Editing a minibinder against inositol monophosphatase

The target is inositol monophosphatase from Paenibacillaceae, possibly a single domain of it.

Target sequence: MALYQNGQGICGAIYNPSTDELFWAKKGSGAYLNNKRLLMNSTSAALSHSLISTYIRYDQEEKKLGLERFVHHIANESRGIRMMGCGSLELAYVACGRFNAYFSSLQKPWDFAAGKLLIEEADGKITCLNGDPIDTYLSGSSILAASKELHQEILNISKTILYT

Starting binder: SLDGVRVFINTSNVPEGREEFARELVKAAAAVVQRFIDEGNDSLDDLWEDLVEAAIRTAAKLGLSFADRMARAHREMLEELRQ

Folding the sequences together gives this model.
């Protein structure tokens, strides 16, 4: 669940009943997993050492944008790709360092709103795949979330493969 | 002011009663927001706390097995914030 005002995250929480874990964040107060403060700069790694989570739907538009080449490139250059099938929890796992990055071609605001605040309050970076700021007023958005340095590395690849 | 406030809800990680929990939580959250509007209460911190309590109460009302654990996790979070 997340509370936003004027496109800005105020509070957010993700509770995972299966693991009994509470991820939470408050604007200006940081991000947490239970009692542990989350800081993504301590988990920063080059892409070659990074575990990448993704959610990709290969509909007509994603295939035309070359997402298959992008996913193939990331799979070859990283430690591997993981898919959990739950976009909000995958963002929480990036915030706590279990994954180094997450990307998606299309996510709904109710899927990413809480996770977005977690990433931001953990001193990470989260944008659209093209680097644009995410607009929570739109019905869907692409997502790229990682530590600031890894985000830039993947964004350079994304721009080269998807947005030339 | 509560102008421009949005509440985002996702229950996809709920292992049981997911669809019913989503429906009841949306109703409960809407009622909380409407109550704040009607009372002229514009505290976002109080709104958030009442929204979280509504989620816990909804899970308990539906008999969901994780309701007590969620309540404990929330209480432990509040104790951490006081420090």
């Amino acid at each position: 669940m997340a509370l936003y005002q004027n496109g800005q995250g105020i509070c957010g929480a993700i509770y995972n009943p299966s693991t009994d874990e509470l991820f939470w964040a408050k604007k200006g107060s940081g991000a947490y997993l239970n009692n542990k403060r989350l800081l993504m700069n301590s988990t920063s790694a080059a892409l070659s050492h990074s575990l990448i989570s993704t959610y990709i739907r290969y509909d007509q538009e994603e295939k035309k944008l070359g997402l298959e080449r992008f996913v193939h490139h990331i799979a070859n250059e990283s430690r591997g790709i993981r898919m959990m099938g739950c976009g909000s929890l995958e963002l929480a796992y990036v915030a706590c360092g279990r994954f180094n990055a997450y990307f998606s071609s299309l996510q709904k605001p109710w899927d990413f709103a809480a996770g977005k605040l977690l990433i931001e309050e953990a001193d990470g970076k989260i944008t659209c795949l093209n680097g644009d700021p995410i607009d929570t007023y739109l019905s869907g958005s692409s997502i790229l979330a990682a530590s600031k340095e890894l985000h830039q590395e993947i964004l350079n690849i994304s721009k080269t493969i998807l947005y030339t | 002011s509560l102008d421009g406030v949005r509440v985002f809800i996702n229950t996809s990680n709920v292992p049981e009663g997911r669809e019913e929990f989503a429906r009841e939580l949306v109703k409960a959250a809407a009622a909380v927001v409407q109550r704040f509007i009607d009372e002229g209460n514009d505290s976002l911190d109080d709104l958030w706390e009442d929204l979280v309590e509504a989620a816990i109460r909804t899970a308990a009302k539906l008999g969901l097995s994780f309701a007590d654990r969620m309540a404990r996790a929330h209480r432990e979070m509040l104790e951490e914030l006081r420090q």

Nothing here was measured in a lab: all structures and effects on binding are computational predictions.

1. Does the Ile9Val mutant bind less well than the starting design? No, it is predicted to bind about as well. Ile9, on the binder's strand, rests against the target's Met1. Valine, a carbon shorter, gives up that contact and only grazes the target's Trp110. The extra carbon seems to matter little, and the starting design stays in place.

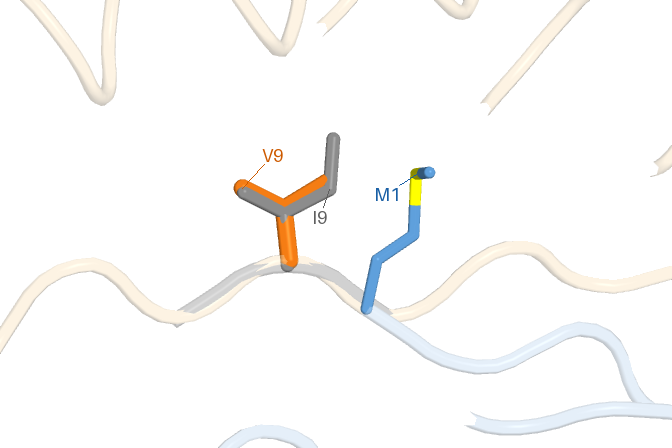
Ile9Val beside the target's Met1, with the old side chain in gray, the new one in orange and the target in blue. Dashes in these pictures mark polar contacts in a single prediction; a bond that most other predictions lack is treated as absent in the text.

2. Does Phe8Ser weaken binding? Yes, the prediction is that it does. Phe8, on the same strand, nestles among the target's Ala2, Tyr4, Pro109, Trp110 and Ala113. Serine keeps the backbone hydrogen bond with Ala2 but loses the ring's contacts, and the binder's Val7 comes away from the target's Met1. A small polar side chain probably leaves this hydrophobic pocket unfilled.

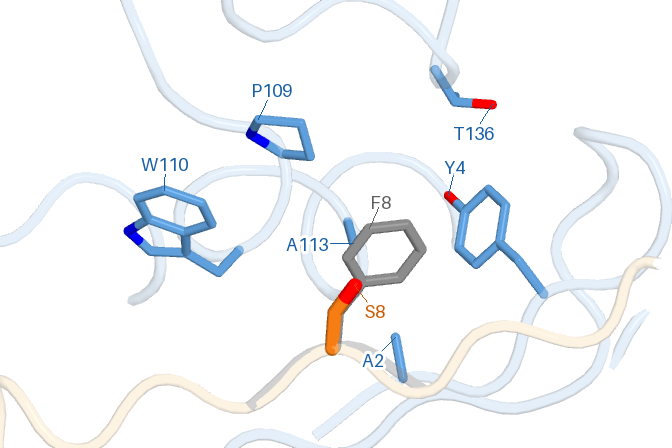
Phe8Ser among the target's Ala2, Tyr4, Pro109, Trp110, Ala113 and Thr136.

3. Could Leu51Gln give the binder a tighter hold? No, the modelled hold is far looser. Leu51, on the binder's second helix, lies against the target's Met1. With glutamine there, no reliable bound arrangement emerges, so there are no new contacts to inspect. A polar amide is plausibly a poor partner for the greasy methionine side chain.

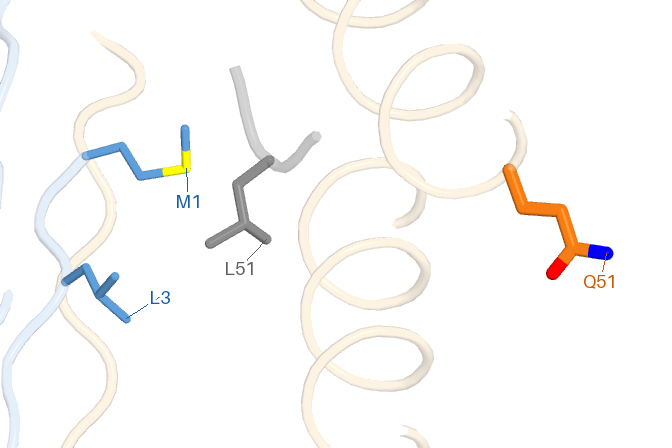
Leu51Gln, overlaid on the earlier design's pose, with the target's Met1 and Leu3.

4. Does Leu47Asp cost us anything in binding? Yes, a great deal of predicted binding is lost. Leu47 sits a helical turn from the binder's Leu51 and meets the target's Leu3. This mutant also cannot be placed on the target with confidence. The likely trouble is that a carboxylate must shed water to occupy a spot suited to leucine, and gains little in return.

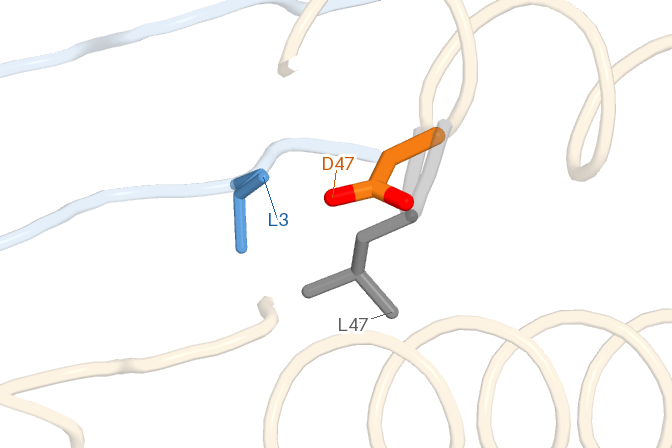
Leu47Asp next to the target's Leu3.

5. What is the expected effect of Val5Tyr? It is expected to diminish binding sharply. Val5, on the binder's strand, leans on the target's Gln5, and so does tyrosine. Nearby, however, the binder's Ser1 and Asp3 lose their backbone hydrogen bonds to Gln5, and the target's Leu3 trades contact with the binder's Leu44 for Leu51. The bulky ring may be pushing this end of the interface out of shape.

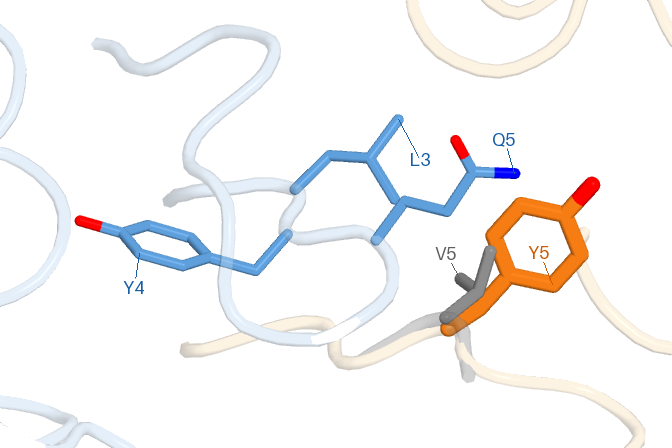
Val5Tyr with the target's Leu3, Tyr4 and Gln5.

6. What does Ala73Arg mean for binding? Predicted binding is greatly enhanced. Ala73, on the binder's third helix, touches the target's Tyr15 and Leu22. Arginine keeps those contacts, reaches the target's Asn34, and forms both a salt bridge with Asp20 and a hydrogen bond to its backbone. The binder's His74 and Leu81 also pick up the target's Leu22 and Lys26, respectively, though Leu44 lets go of the target's Leu3. Arginine seems to suit the site because its long stem can cover nonpolar surface while its charged tip finds an acid. This becomes the best design so far, and the next mutants are built on it.

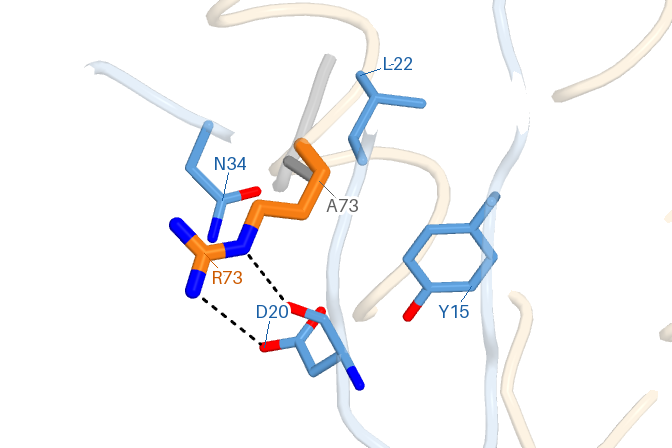
Ala73Arg with the target's Tyr15, Asp20, Leu22 and Asn34.

7. Does the Glu80Arg mutant bind less well than the best design so far? No, it is computed to bind about equally well. Glu80, near the end of the third helix, lies along the target's Trp24. Arginine does the same, while adding contact with the target's Tyr32 and a hydrogen bond to the backbone of Asn35. Neither the reversed charge nor the extra contacts bring a clear gain, so Glu80 stays.

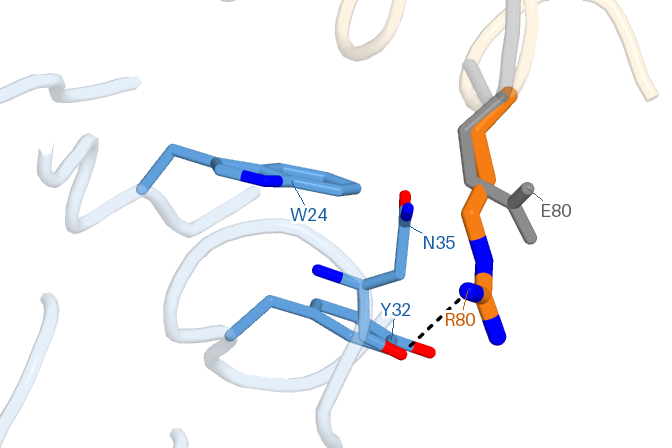
Glu80Arg with the target's Trp24, Tyr32 and Asn35.

8. Does Asp45Asn weaken binding? Yes, in the model it does. Asp45, on the second helix, forms a salt bridge with the target's Lys26, which asparagine replaces with a hydrogen bond. The binder's Leu44 and Val52 gain contacts, but on the third helix Arg73, His74 and Leu81 lose touch with the target's Tyr15, Leu22 and Lys26, respectively. Those wider shifts may contribute, though the contacts do not single out a cause.

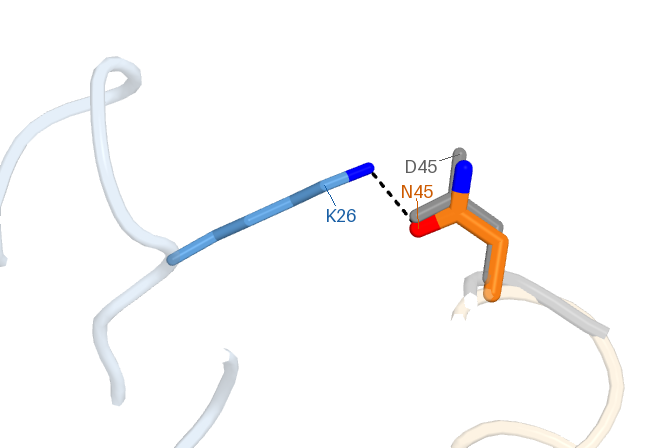
Asp45Asn beside the target's Lys26.

9. Could Ser1Val tighten the binder's hold? No, the predicted hold is much looser. Ser1 begins the binder's opening loop and makes a backbone hydrogen bond to the target's Gln5. Valine finds no lasting contact, and the binder's Asp3 loses its own bond to Gln5, while Leu44 moves against the target's Leu3 and Gln5. A branched, nonpolar residue may unsettle the loop, but the size of the drop is hard to explain.

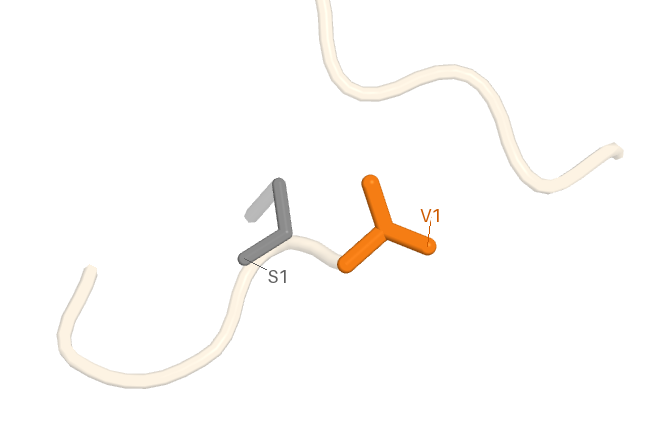
Ser1Val, with no target residue close enough to be drawn.

10. Does Asn13Asp cost us any binding? Yes, some is predicted to be lost. In the best design so far, Asn13 sits in the loop after the binder's strand and only brushes the target's Ile14, Tyr15, Pro17, Ser88 and Leu89. Aspartate settles against Leu89, a nonpolar neighbor that cannot offset its charge. It also lacks the side-chain donor that lets asparagine hydrogen-bond to the backbone of the target's Tyr15 in the starting design. Either difference could count against it.

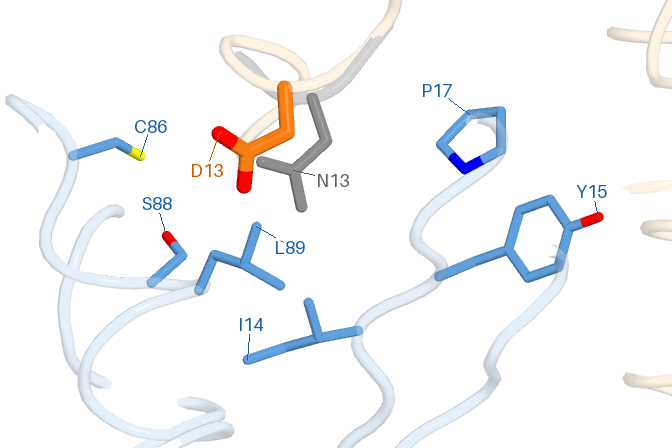
Asn13Asp with the target's Ile14, Tyr15, Pro17, Cys86, Ser88 and Leu89.

11. What should we expect from Asp3Leu? It is expected to have little effect on binding. The binder's Asp3, in the opening loop, makes a backbone hydrogen bond to the target's Gln5, whereas leucine only skims Gln5 and Asn6. That bond therefore looks dispensable, and its loss alone probably does not explain the Val5Tyr and Ser1Val results. The edit is not carried forward.

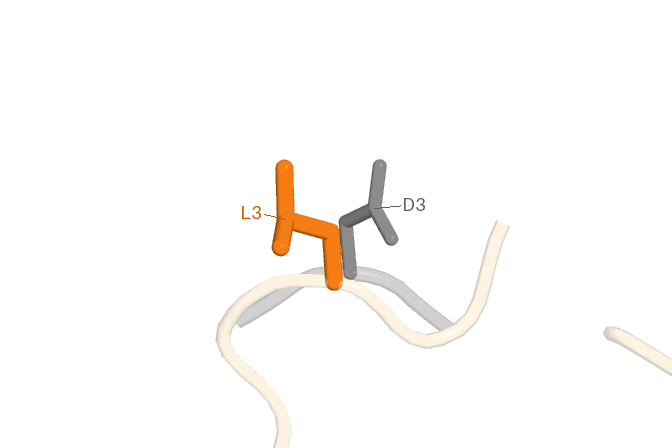
Asp3Leu, with no target residue near enough to be shown.

12. How does Glu80Asp affect binding? Computed binding is greatly reduced. Aspartate keeps the charge but is a carbon shorter, and it leaves the target's Trp24 for a glancing contact with Asn35. The binder's Arg73, His74 and Leu81 also lose contacts, as they did with Asp45Asn. Since glutamate and arginine both reach Trp24 and fare alike, length seems to matter more here than charge. Aspartate's lower preference for helices may add to the problem.

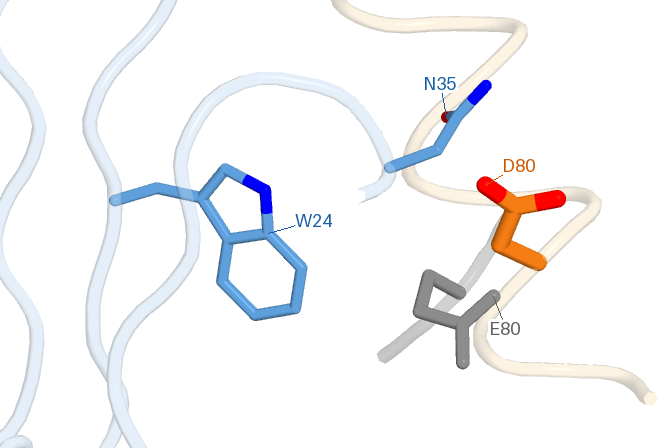
Glu80Asp with the target's Trp24 and Asn35.

13. Does the Pro15Val mutant bind less well than the best design so far? Yes, less well by prediction. The binder's Pro15, in the loop after the strand, sits against the target's Pro17, while valine makes no persistent contact. Farther away, the binder's Asp3 loses its bond to the target's Gln5 and Leu44 gains contacts. Proline may help both by offering a nonpolar ring and by stiffening the loop.

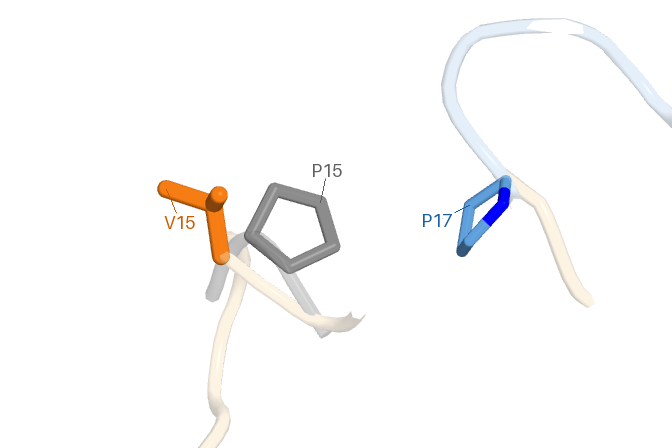
Pro15Val beside the target's Pro17.

14. Does Phe8Trp weaken binding? Yes, the predicted weakening is large. Tryptophan keeps the backbone bond with the target's Ala2 and most of the pocket contacts, but its side chain exchanges Ala2 for Thr136. The binder's Arg6 loses its hydrogen bond to the Thr136 backbone, and Val7 and Leu47 part from the target's Met1 and Leu3. New contacts from the binder's Leu25, Leu44 and Glu80 do not compensate. Taken with Phe8Ser, this suggests a pocket that serine underfills and tryptophan crowds.

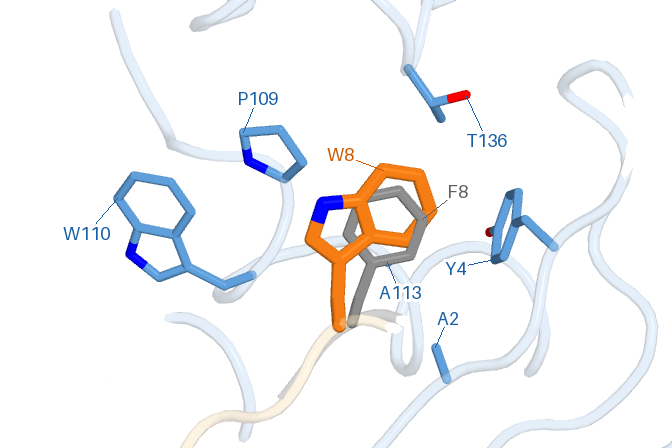
Phe8Trp among the target's Ala2, Tyr4, Pro109, Trp110, Ala113 and Thr136.

15. Could Trp48Asp give a tighter hold on the target? No, a far looser one is predicted. Trp48, on the second helix, spreads across the target's strands, covering Met1, Ala2, Leu3, Cys11, Gly12 and Ala13. The aspartate mutant yields no trustworthy model of the complex. Replacing a broad ring with a small charged group probably removes a central hydrophobic anchor.

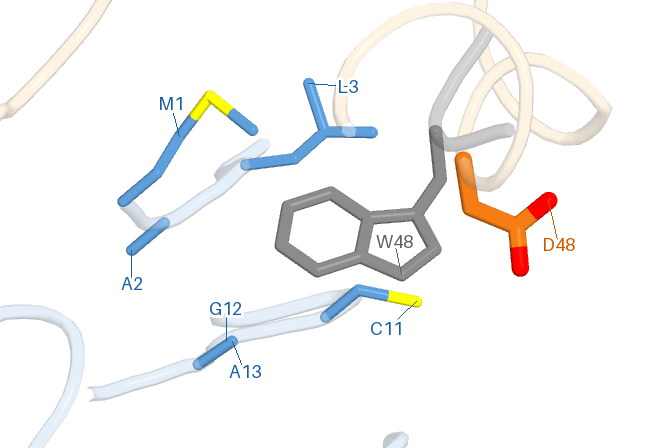
Trp48Asp, overlaid on the earlier design's pose, with the target's Met1, Ala2, Leu3, Cys11, Gly12 and Ala13.

16. Does Gly4Pro cost us anything? Yes, modelled binding falls steeply. Gly4, just before the binder's strand, shares a backbone hydrogen bond with the target's Asn6. Proline retains it and also presses against Asn6, while the binder's Asp3 loses its bond to the target's Gln5. These small changes hardly account for the result. The loop may need a backbone shape that glycine allows and proline's ring prevents.

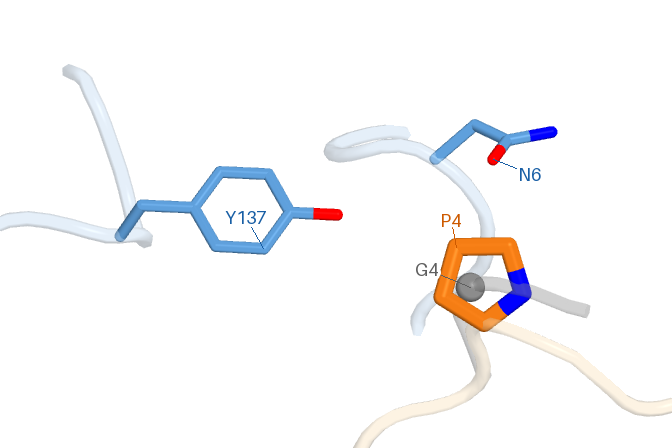
Gly4Pro with the target's Asn6 and Tyr137.

17. What is the expected effect of His74Tyr? It is expected to enhance binding. His74, next to Arg73 on the third helix, touches the target's Tyr15 and Leu22, and tyrosine has the same partners. The gain is thus not explained by any new contact, but a larger, more hydrophobic ring may cover this patch more fully. The edit joins Ala73Arg in the best design so far.

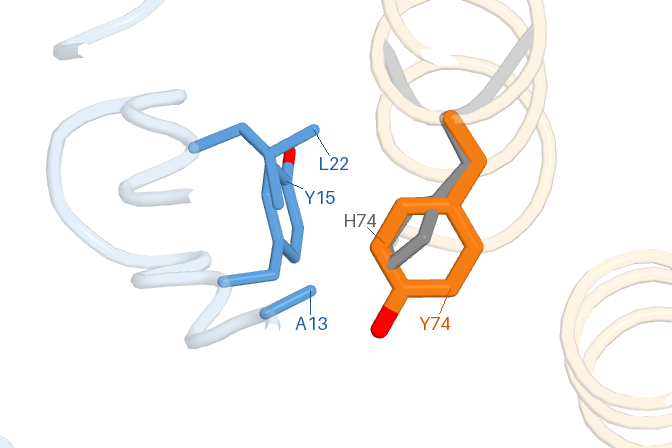
His74Tyr with the target's Ala13, Tyr15 and Leu22.

18. What does Asp45Leu do to binding? Predicted binding is essentially unaltered. Leucine gives up the salt bridge and makes only faint contact with the target's Lys26. The bridge therefore seems optional, and losing the charge cannot alone explain Asp45Asn. Leucine favors helices more than asparagine does, which might offset the loss. With no clear gain, Asp45 stays.

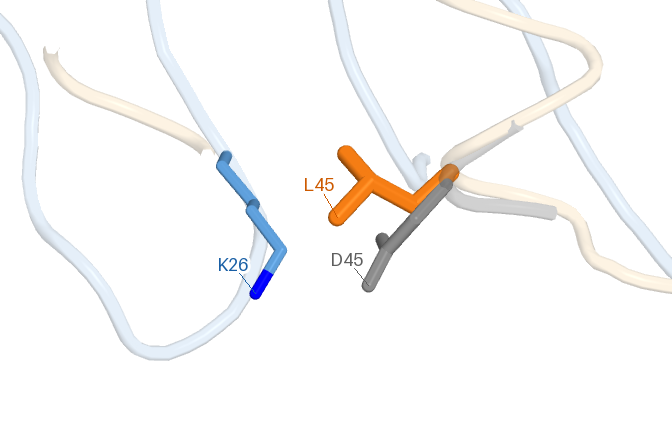
Asp45Leu beside the target's Lys26.

The best design overall carries Ala73Arg and His74Tyr. It is predicted to bind far better than the starting design, and its interface is modelled with confidence.

Final binder: SLDGVRVFINTSNVPEGREEFARELVKAAAAVVQRFIDEGNDSLDDLWEDLVEAAIRTAAKLGLSFADRMARRYREMLEELRQ

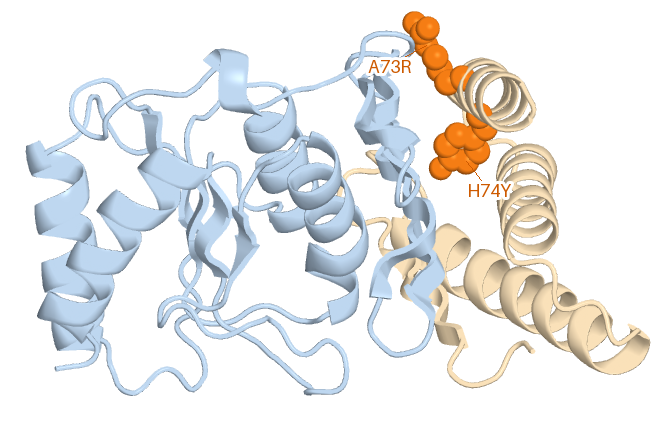
The final complex, with the target in pale blue, the binder in pale orange and the side chains that differ from the start as orange spheres.

So what does this target want from a binder? The predictions favor a strand that pairs with the backbone of the target's Ala2 and Tyr4, with phenylalanine at binder position 8 filling the pocket by the target's Pro109 and Trp110. Beside it, they favor the binder's hydrophobic Leu47, Trp48 and Leu51 over the target's Met1 and Leu3.

On the third helix, the predicted gains come from arginine at 73, reaching the target's Asp20, and tyrosine at 74, against the target's Tyr15 and Leu22. Binder position 80 appears to need a side chain long enough to meet the target's Trp24, with either charge. The binder's Ser1, Gly4, Val5, Asn13 and Pro15 are each preferred to the replacement tried, while positions 3, 9 and 45 have some latitude.

The predictions argue against polar or charged residues in the second helix's hydrophobic patch, a much smaller or larger side chain at 8, a bulky ring at 5, proline at 4, asparagine at 45, and aspartate at 13 or 80.